# Designing an antibody Fv against a Crp/Fnr family regulator

The target is a transcriptional regulator of the bacterial Crp/Fnr family, possibly just one domain of the full protein. The site is a mostly helical, positively charged surface near the end of its chain.

Target sequence: MKEHVEKIRVLIENFDEETLRTLDSITTVLDLKKGELLLQQGEVCRKSYQLVSGVARKFFISEKKEITTEFFFKDDVAISFKSYLYQKPSAEIIECITDVQVEAVDYVSFEQIKRQNPQLMEYDILLTELYNIWLEDRLFDFHVLSAKERYLSLLKKSPEYFHHIKLTHIASYLGISLETLSRIRAKI

Starting design: VH: QVQLLQGGAGLLKPSETLSLTCAVYGGSVSDFHWSWIRQPPGKGLEWIGEINRDGDKYYNPSLESRISISVDTSKNQVFLRVRFVTAADTAVYFCSGAGWDPEEGSVSEIWGQGTMVTVSS VL: DIVMTQSPLSLPVTPGEPASISCRSSQSLVDSDGFEFLVWYLQKPGQAPHLLIYLVDDRASGVPGRFSGSGSGTDFTLKISRVEVEDVGVYYCMQFRGFSDTFGQGTKLEIK

Predicted starting complex, target first:
């Protein structure tokens, strides 16, 4: 992952003026309040949203419970990936858990400019690869680590989650009850 | 390095209110989970209660009606009050703070020096 | 309340040899998510207690590798692979599964 982050940083630093101008031409800035939705359940994810500020989460509802799958911080791209790629209704919801500002880019428009711009094509590939590595690590953790080990790993690798996010959402993200997480946090 | 300094009255008469403080140096009181524990002379440890970083409080049921734990972020201190003390409340009283140590990647727990409290019979 | 019972209550040991302390709870300390709410403390002579082991087997910051915890359910063990003179003191297990934390009676480790 570290190598991919560096590749992306170098690529962005080397975007030429045409690339920047083209991307700006299809980008809309949106300001949303805490609790507003970037994506409703059953809605087609027609846009990607890069966070400029604030925090958002992605979750689905199963058996009347919210199950948080992902958090998005500054510079992260908030997306329901399958819904976005196939342009079909999403089972997932994307919610602003603070006030946020995002840069929104339409799927159709980005696909068009990406085909004509090698820097944007490479950018999309590197971001997709980075996300895939993150997903593999998350899948591995759920199969190999105990709930306790997942909690300690999150605390070590991503302490900012505990500074900005309610314990209810973190518990959902870890796949444990709020009662358990609250009890553990009562000692650390 | 975070350090705790305990304060408060050590000699009380029956029915008085015990008031103890735990002052935090080298860190923020809001970064830790706080517990109070006591130890009667020559005996084992007894948990009194705790307050977490969210402000939720949990008390020993046998003492619950008489105790209060609080945090004052402006003074960077933790407090314990025990009302209507008796000779049975004679003990060394400890405050304890628990938090995550990012350098070690593990749980860290710091303890005050202890305050001997004597309630005359 | 969950009662915590330690054994032995007194443990004389020769330096360099292993030591083992048992802790048994009156109820299971495991919750529905698989967490077991058991910690170990050491109180050296004249000092406040300090945390040794968190959540059965996770060593606290600064605790030497010779200390290890194990067990599950109602039966837990603290082991010292090679006792050193500085390990003298009273060892306590504590549970925090319920809303009322309870300690074992303590095990006094002494050098022979």
């Amino acid at each position: 992952m570290k190598e991919h982050v560096e590749k992306i940083r170098v690529l962005i630093e080397n975007f030429d003026e045409e690339t920047l101008r083209t991307l700006d031409s299809i980008t809309t800035v949106l300001d949303l309040k805490k609790g507003e939705l970037l994506l409703q359940q059953g809605e087609v994810c027609r846009k990607s949203y890069q966070l400029v500020s604030g925090v958002a989460r992605k979750f689905f509802i199963s058996e009347k419970k919210e199950i948080t799958t992902e958090f998005f911080f500054k510079d992260d791209v908030a997306i329901s990936f399958k819904s976005y790629l196939y342009q079909k209704p999403s089972a997932e919801i994307i919610e602003c858990i603070t006030d946020v500002q995002v840069e929104a880019v339409d799927y159709v428009s980005f696909e068009q400019i990406k085909r004509q711009n090698p820097q944007l094509m490479e950018y999309d590939i590197l971001l997709t690869e980075l996300y895939n590595i993150w997903l593999e690590d998350r899948l591995f953790d759920f199969h190999v680590l105990s709930a306790k080990e997942r909690y300690l790993s999150l605390l070590k690798k991503s302490p900012e989650y505990f500074h900005h996010i309610k314990l209810t959402h973190i518990a959902s993200y870890l796949g444990i009850s709020l009662e358990t997480l609250s009890r553990i946090r009562a000692k650390i | 390095q975070v350090q705790l300094l305990q304060g408060g009255a050590g000699l009380l008469k029956p029915s008085e209110t015990l008031s103890l403080t735990c002052a935090v140096y080298g860190g923020s009181v809001s970064d830790f989970h706080w517990s109070w524990i006591r130890q009667p002379p020559g005996k084992g440890l007894e948990w009194i209660g705790e307050i977490n970083r969210d402000g939720d409080k949990y008390y020993n049921p046998s003492l619950e009606s008489r105790i209060s734990i609080s945090v004052d972020t402006s003074k960077n201190q933790v407090f314990l009050r025990v009302r209507f003390v008796t000779a049975a409340d004679t003990a060394v009283y400890f405050c304890s703070g628990a938090g995550w140590d990012p350098e070690e990647g593990s749980v860290s727990e710091i303890w005050g020096q202890g305050t001997m409290v004597t309630v005359s019979s | 309340d969950i009662v915590m019972t330690q054994s032995p209550l007194s443990l004389p040991v020769t330096p360099g040899e292993p030591a083992s302390i048992s802790c048994r709870s009156s109820q299971s300390l495991v919750d529905s998510d698989g967490f077991e709410f058991l910690v170990w403390y050491l109180q050296k002579p004249g000092q406040a207690p300090h945390l040794l082991i968190y959540l059965v087997d996770d060593r606290a910051s600064g605790v030497p590798g010779r200390f290890s915890g194990s067990g599950s359910g109602t039966d837990f063990t603290l082991k010292i692979s090679r006792v050193e003179v500085e390990d003298v003191g009273v060892y306590y297990c504590m549970q925090f599964r319920g809303f009322s934390d309870t300690f074992g009676q303590g095990t006094k480790l002494e050098i022979k």

Every structure and outcome here is a prediction, and none has been measured.

Numbering runs sequentially along each chain and follows no antibody scheme. Binder residues are marked heavy or light, and all others belong to the target, whose site spans parts of A147 to K156 and G175 to I188. Each trial mutates the working design, the best so far, and is compared with it.

## The light-chain loops and their heavy-chain neighbors

Trial 1. What does light D33->L do? This CDR-L1 aspartate hydrogen-bonds to S177, its backbone and T180, and rests against I176 and T180.

Result: The variant is far inferior by the score and is dropped. No reliable bound arrangement emerges. Leucine is similar in size but cannot accept side-chain hydrogen bonds, so the polar links probably matter more than filling the space.

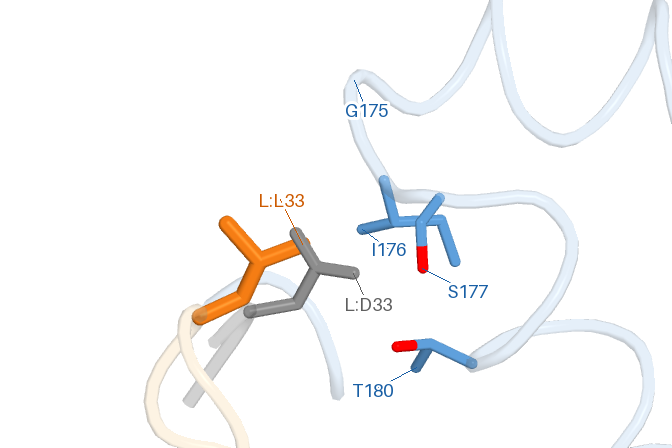
Light D33->L is laid onto the earlier pose near I176, S177 and T180, with the old side chain gray, the new one orange and target residues blue. Each close-up shows one of several predicted models, with close polar atoms joined by dashes; the text goes by what most predictions agree on, which may be fewer bonds.

Trial 2. How does light M94->Y fare? The methionine, in CDR-L3, only grazes K187.

Result: The score is essentially unchanged, and methionine stays. Tyrosine also just grazes K187, while light F37 picks up I184. The position seems too peripheral for a ring to add much.

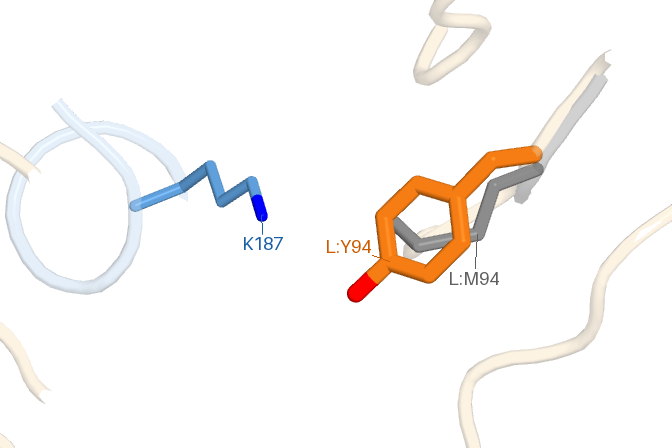
Light M94->Y is shown with K187.

Trial 3. What follows from heavy D54->R + light R97->Y? Heavy D54, in CDR-H2, brushes L167. Light R97, in CDR-L3, hydrogen-bonds to R183 through its backbone.

Result: The pair is computed to be unfavorable and is set aside. Heavy R54 only skims L167 and S182. Light Y97 lies against R183 without the hydrogen bond, and light F96 and F99 lose their hold on that arginine, although light F37 gains I184. A disturbed CDR-L3 may be the cost, as may added positive charge facing a basic site.

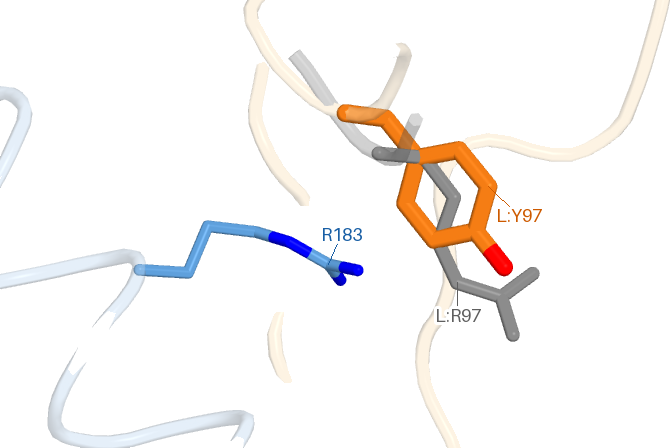
Light R97->Y is shown with R183.

Trial 4. What about light F37->D + light D101->R? Light F37, in CDR-L1, leans on R183, and light D101, in CDR-L3, forms a salt bridge with K187.

Result: By the score this is far inferior, and neither mutation is kept. The complex cannot be modelled with confidence. Turning the partner of K187 positive probably brings repulsion, and removing the ring may take support from R183, but the two effects cannot be separated.

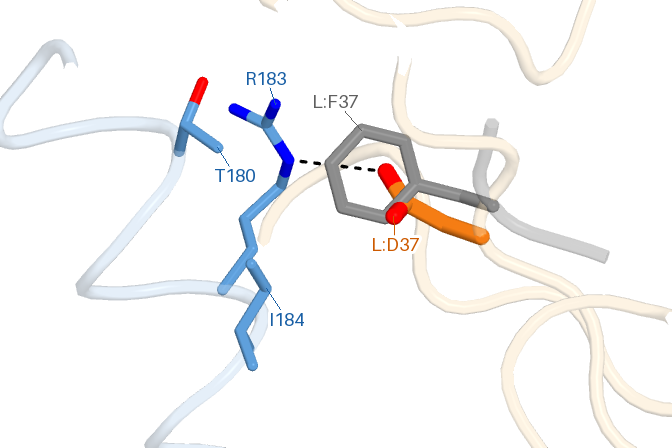
Light F37->D is shown with T180, R183 and I184.

Trial 5. How does the interface take heavy H33->Y + light F96->Y? Heavy H33, in CDR-H1, touches A186 and hydrogen-bonds to its backbone. Light F96 lies against R183 and K187, with a backbone hydrogen bond to R183.

Result: The combination is inferior by the score and is discarded. Heavy Y33 contacts R185 and A186, and light Y96 contacts R183, A186 and K187, but both original hydrogen bonds go. K187 trades its salt bridges with heavy E50 and light D101 for one with heavy E109 and a contact with heavy V107, while heavy R53 bonds to the R185 backbone. The bulkier pair may push K187 out of a better setting.

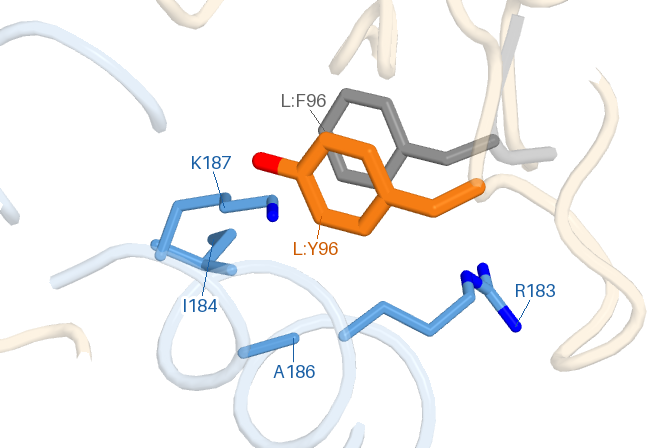
Light F96->Y is shown with R183, I184, A186 and K187.

Trial 6. What comes of light D33->M + light F96->Q? The aspartate hydrogen-bonds to S177 and T180, and the phenylalanine lies on R183 and K187.

Result: The mutations are computed to be strongly unfavorable and are not adopted. No trustworthy pose is found. Like leucine in trial 1, methionine cannot reproduce the aspartate's hydrogen bonds, which could suffice as an explanation. The share due to glutamine is unknown.

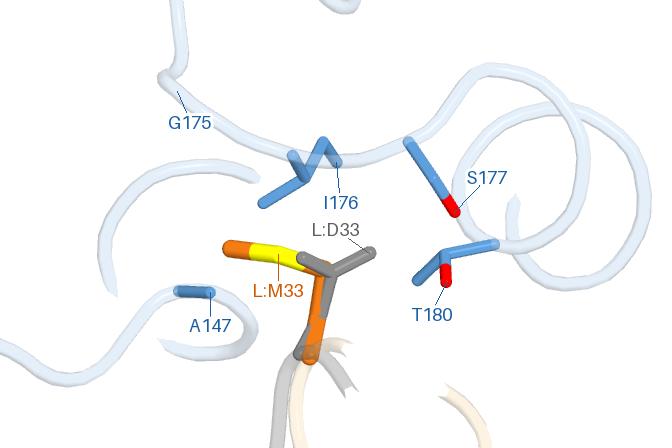
Light D33->M is shown with I176, S177 and T180.

Trial 7. What is the effect of light F35->Y? This CDR-L1 ring sits among A147, K148, I176, T180 and I184.

Result: Tyrosine is far inferior by the score, so phenylalanine remains. The prediction settles on no dependable pose. Only a hydroxyl has been added, which suggests a snug, largely nonpolar pocket with no room or partner for it.

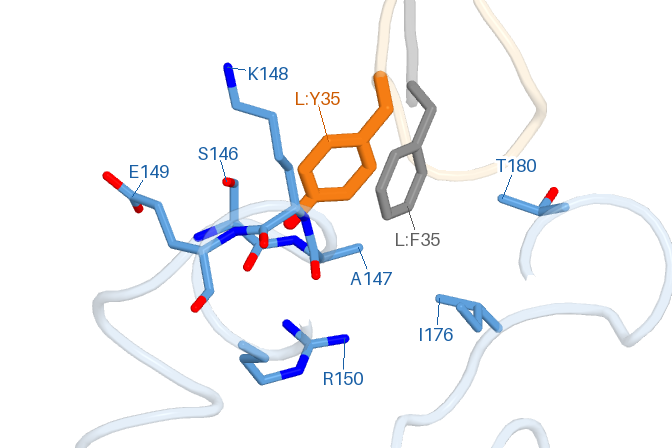
Light F35->Y is laid onto the earlier pose near A147, K148, I176 and T180.

## Around K156, A186 and the hydrophobic pocket

Trial 8. What happens with heavy G105->E + light F99->G? The glycine, in CDR-H3, has no lasting target contact. The phenylalanine, in CDR-L3, rests on R183.

Result: This pair is superior by the score and becomes the working design. Heavy E105 lies against K156, and light G99 makes no regular contact. An acid plausibly suits the lysine, though no salt bridge is seen, and glycine may let CDR-L3 relax. Either could account for the gain.

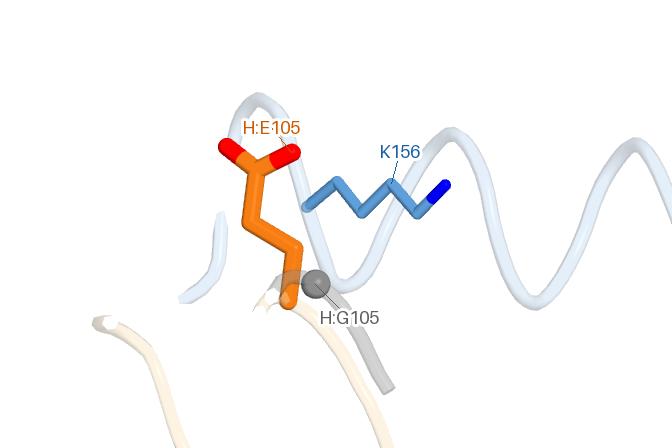
Heavy G105->E is shown with K156.

Trial 9. Where does heavy H33->V lead? In the working design, the histidine touches R185 and A186 and hydrogen-bonds to the R185 backbone.

Result: Valine is computed to be favorable and is carried forward. It sits against A186 and K187, and heavy Y58 now reaches A186. The histidine's hydrogen bond is gone, as is one from the light G98 backbone to R183. A compact nonpolar group probably fits here better than a ring, consistent with the tyrosine pair in trial 5.

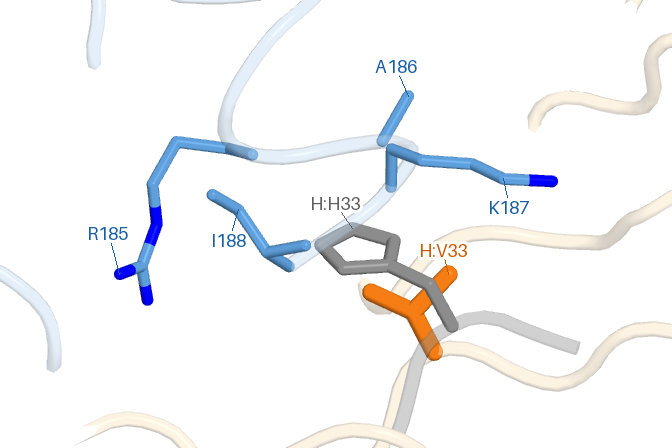
Heavy H33->V is shown with R185, A186, K187 and I188.

Trial 10. What do light F35->Y + light F37->W do together? Light F35 now touches Y151 as well as its earlier neighbors, and light F37 contacts R183 and I184.

Result: The score marks the variant as far inferior, and both phenylalanines stay. No convincing complex is predicted. The tyrosine had this effect alone in trial 7, so little can be learned about tryptophan.

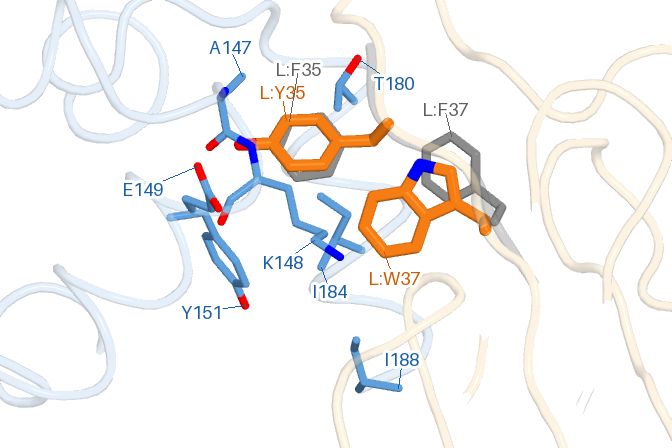
Light F35->Y + light F37->W are laid onto the earlier pose near A147, K148, Y151, T180 and I184.

## CDR-H2, CDR-H3 and the edges of the site

Trial 11. What about heavy K57->T + heavy S106->A? These sit in CDR-H2 and CDR-H3, and neither touches the target consistently.

Result: The variant is superior by the score, and both mutations join the working design. The new residues also stay clear of the target, but heavy A98 gains contact with I188. The contacts offer no direct explanation. Less positive charge or a subtle change in loop shape could contribute.

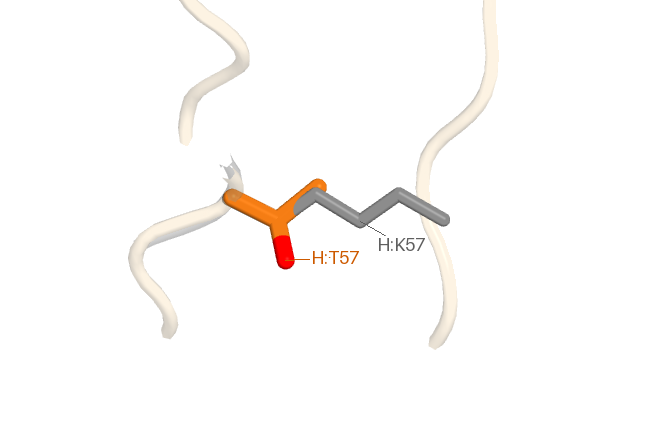
Heavy K57->T is shown with no target residue close enough to draw.

Trial 12. How do heavy W100->Y + light D58->V fare? The CDR-H3 tryptophan covers L155 and K156, and the CDR-L2 aspartate forms a salt bridge with K148.

Result: They are computed to be about neutral and are left out. Heavy Y100 keeps only L155, and light V58 just brushes K148 and L152. The lost contacts appear dispensable, perhaps because light D57 still pairs with K148, though opposing effects could also cancel.

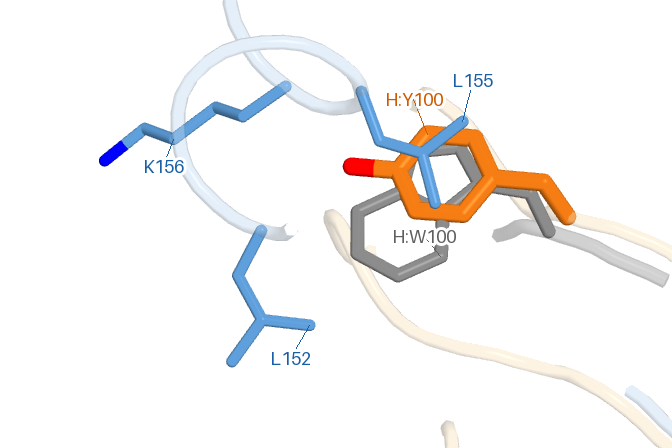
Heavy W100->Y is shown with L152, L155 and K156.

Trial 13. What does heavy G99->V do? This CDR-H3 glycine makes no persistent target contact.

Result: The score stays about level, and glycine is retained. Valine finds no partner either, and heavy A98 loses I188. That makes the heavy A98 contact a doubtful explanation for the gain in trial 11.

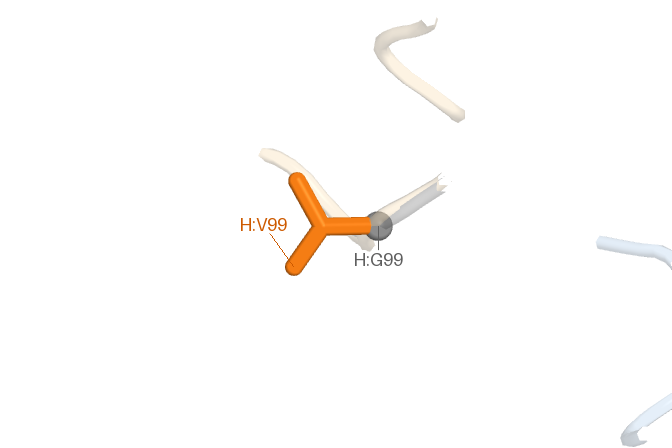
Heavy G99->V is shown with no target residue in drawing range.

Trial 14. What follows from heavy S108->K + light G98->E? The CDR-H3 serine has no stable contact, and the CDR-L3 glycine lightly touches R183.

Result: The pair roughly ties by the score and is not taken up. Heavy K108 stays off the target, and light E98 only skims R183. Neither charge forms a salt bridge with the target, which may be why so little changes.

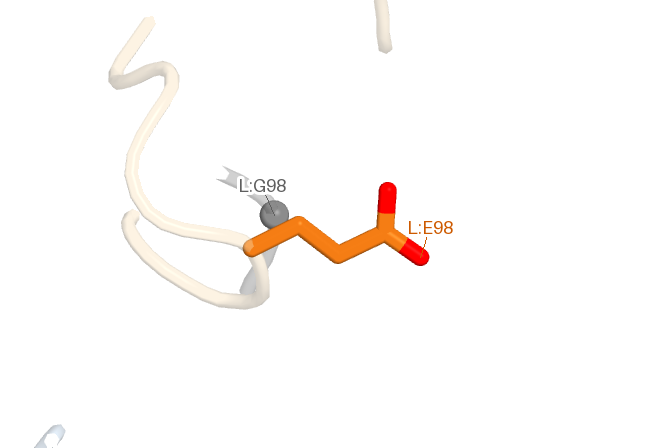
Light G98->E is shown with no target residue near enough to draw.

## Around R183, A186 and K187

Trial 15. What is the effect of light F37->I + light D101->L? The ring rests on R183, and the aspartate now forms salt bridges with both R183 and K187.

Result: This is computed to be strongly unfavorable, and the working design stands. Light I37 touches R183 and I184, but light L101 loses touch with the target. Heavy V33 loses K187, heavy N52 loses A186 and heavy A98 loses I188. Light D31 gains a salt bridge with R183, and light L55 reaches L152, without making up the loss. Removing the acid is the likelier cause, as in trial 4, but both trials also replace light F37.

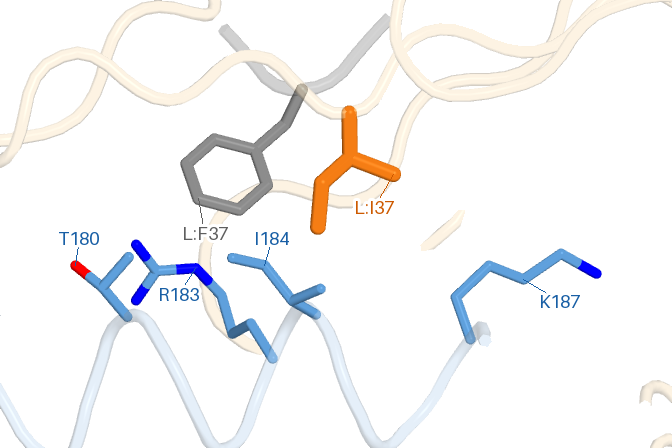
Light F37->I is shown with T180, R183, I184 and K187.

Trial 16. What comes of heavy S35->T + heavy N52->Y? The CDR-H1 serine grazes K187, and the CDR-H2 asparagine sits against A186.

Result: The variant is inferior by the score and is passed over. Both new residues keep the old contacts, but heavy V33 loses K187. Extra bulk from either may crowd this part of the interface.

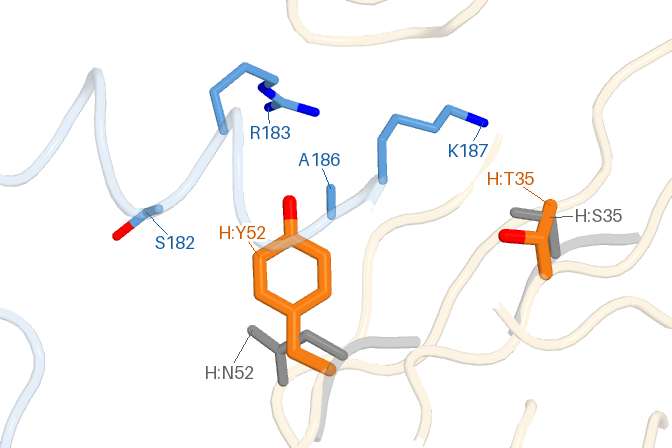
Heavy N52->Y + heavy S35->T are shown with S182, R183, A186 and K187.

Trial 17. What does light G98->E do alone? The glycine makes only glancing contact with R183.

Result: It is computed to be about neutral, so glycine stays. The glutamate has no consistent target contact. As in trial 14, an acid near R183 seems to add little unless it is placed to pair with it.

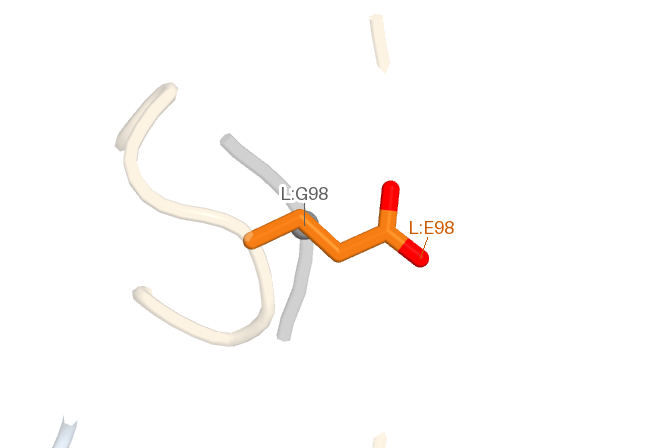
Light G98->E is shown with no target residue close enough to include.

## What this target wants from a binder

The best design carries heavy H33->V + heavy K57->T + heavy G105->E + heavy S106->A + light F99->G. It is far superior to the start by the score, and its predicted interface is moderately confident.

Final design: VH: QVQLLQGGAGLLKPSETLSLTCAVYGGSVSDFVWSWIRQPPGKGLEWIGEINRDGDTYYNPSLESRISISVDTSKNQVFLRVRFVTAADTAVYFCSGAGWDPEEEAVSEIWGQGTMVTVSS VL: DIVMTQSPLSLPVTPGEPASISCRSSQSLVDSDGFEFLVWYLQKPGQAPHLLIYLVDDRASGVPGRFSGSGSGTDFTLKISRVEVEDVGVYYCMQFRGGSDTFGQGTKLEIK

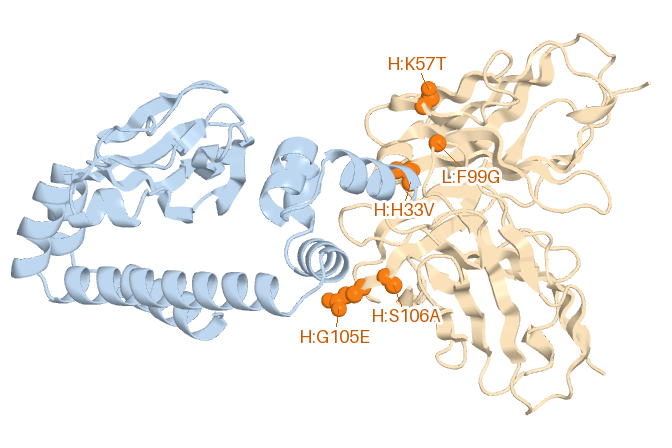
The final complex is shown with the target pale blue, the binder pale orange and side chains that differ from the start as orange spheres.

The predictions favor two CDR-L1 anchors: aspartate at light 33 to hydrogen-bond with S177 and T180, and phenylalanine at light 35 to fill the pocket by A147, Y151, I176 and I184. They also favor a small nonpolar residue at heavy 33, against A186 and K187.

The target's positive charges are met by acids: heavy E50 and light D101 at R183 and K187, light D57 and D58 at K148, and heavy E105 beside K156. Light F37 and F96 lie against R183, heavy W100 covers L155, and heavy V107 and light Y54 meet I188. These roles rest on modelled contacts or paired mutations, so they are less certain, and heavy 100 and light 58 appear tolerant of change.

The predictions argue against a nonpolar residue at light 33 or a hydroxyl on the ring at light 35. More tentatively, they argue against losing the acid at light 101, loosening the hold of CDR-L3 on R183, or adding bulk around A186 and K187.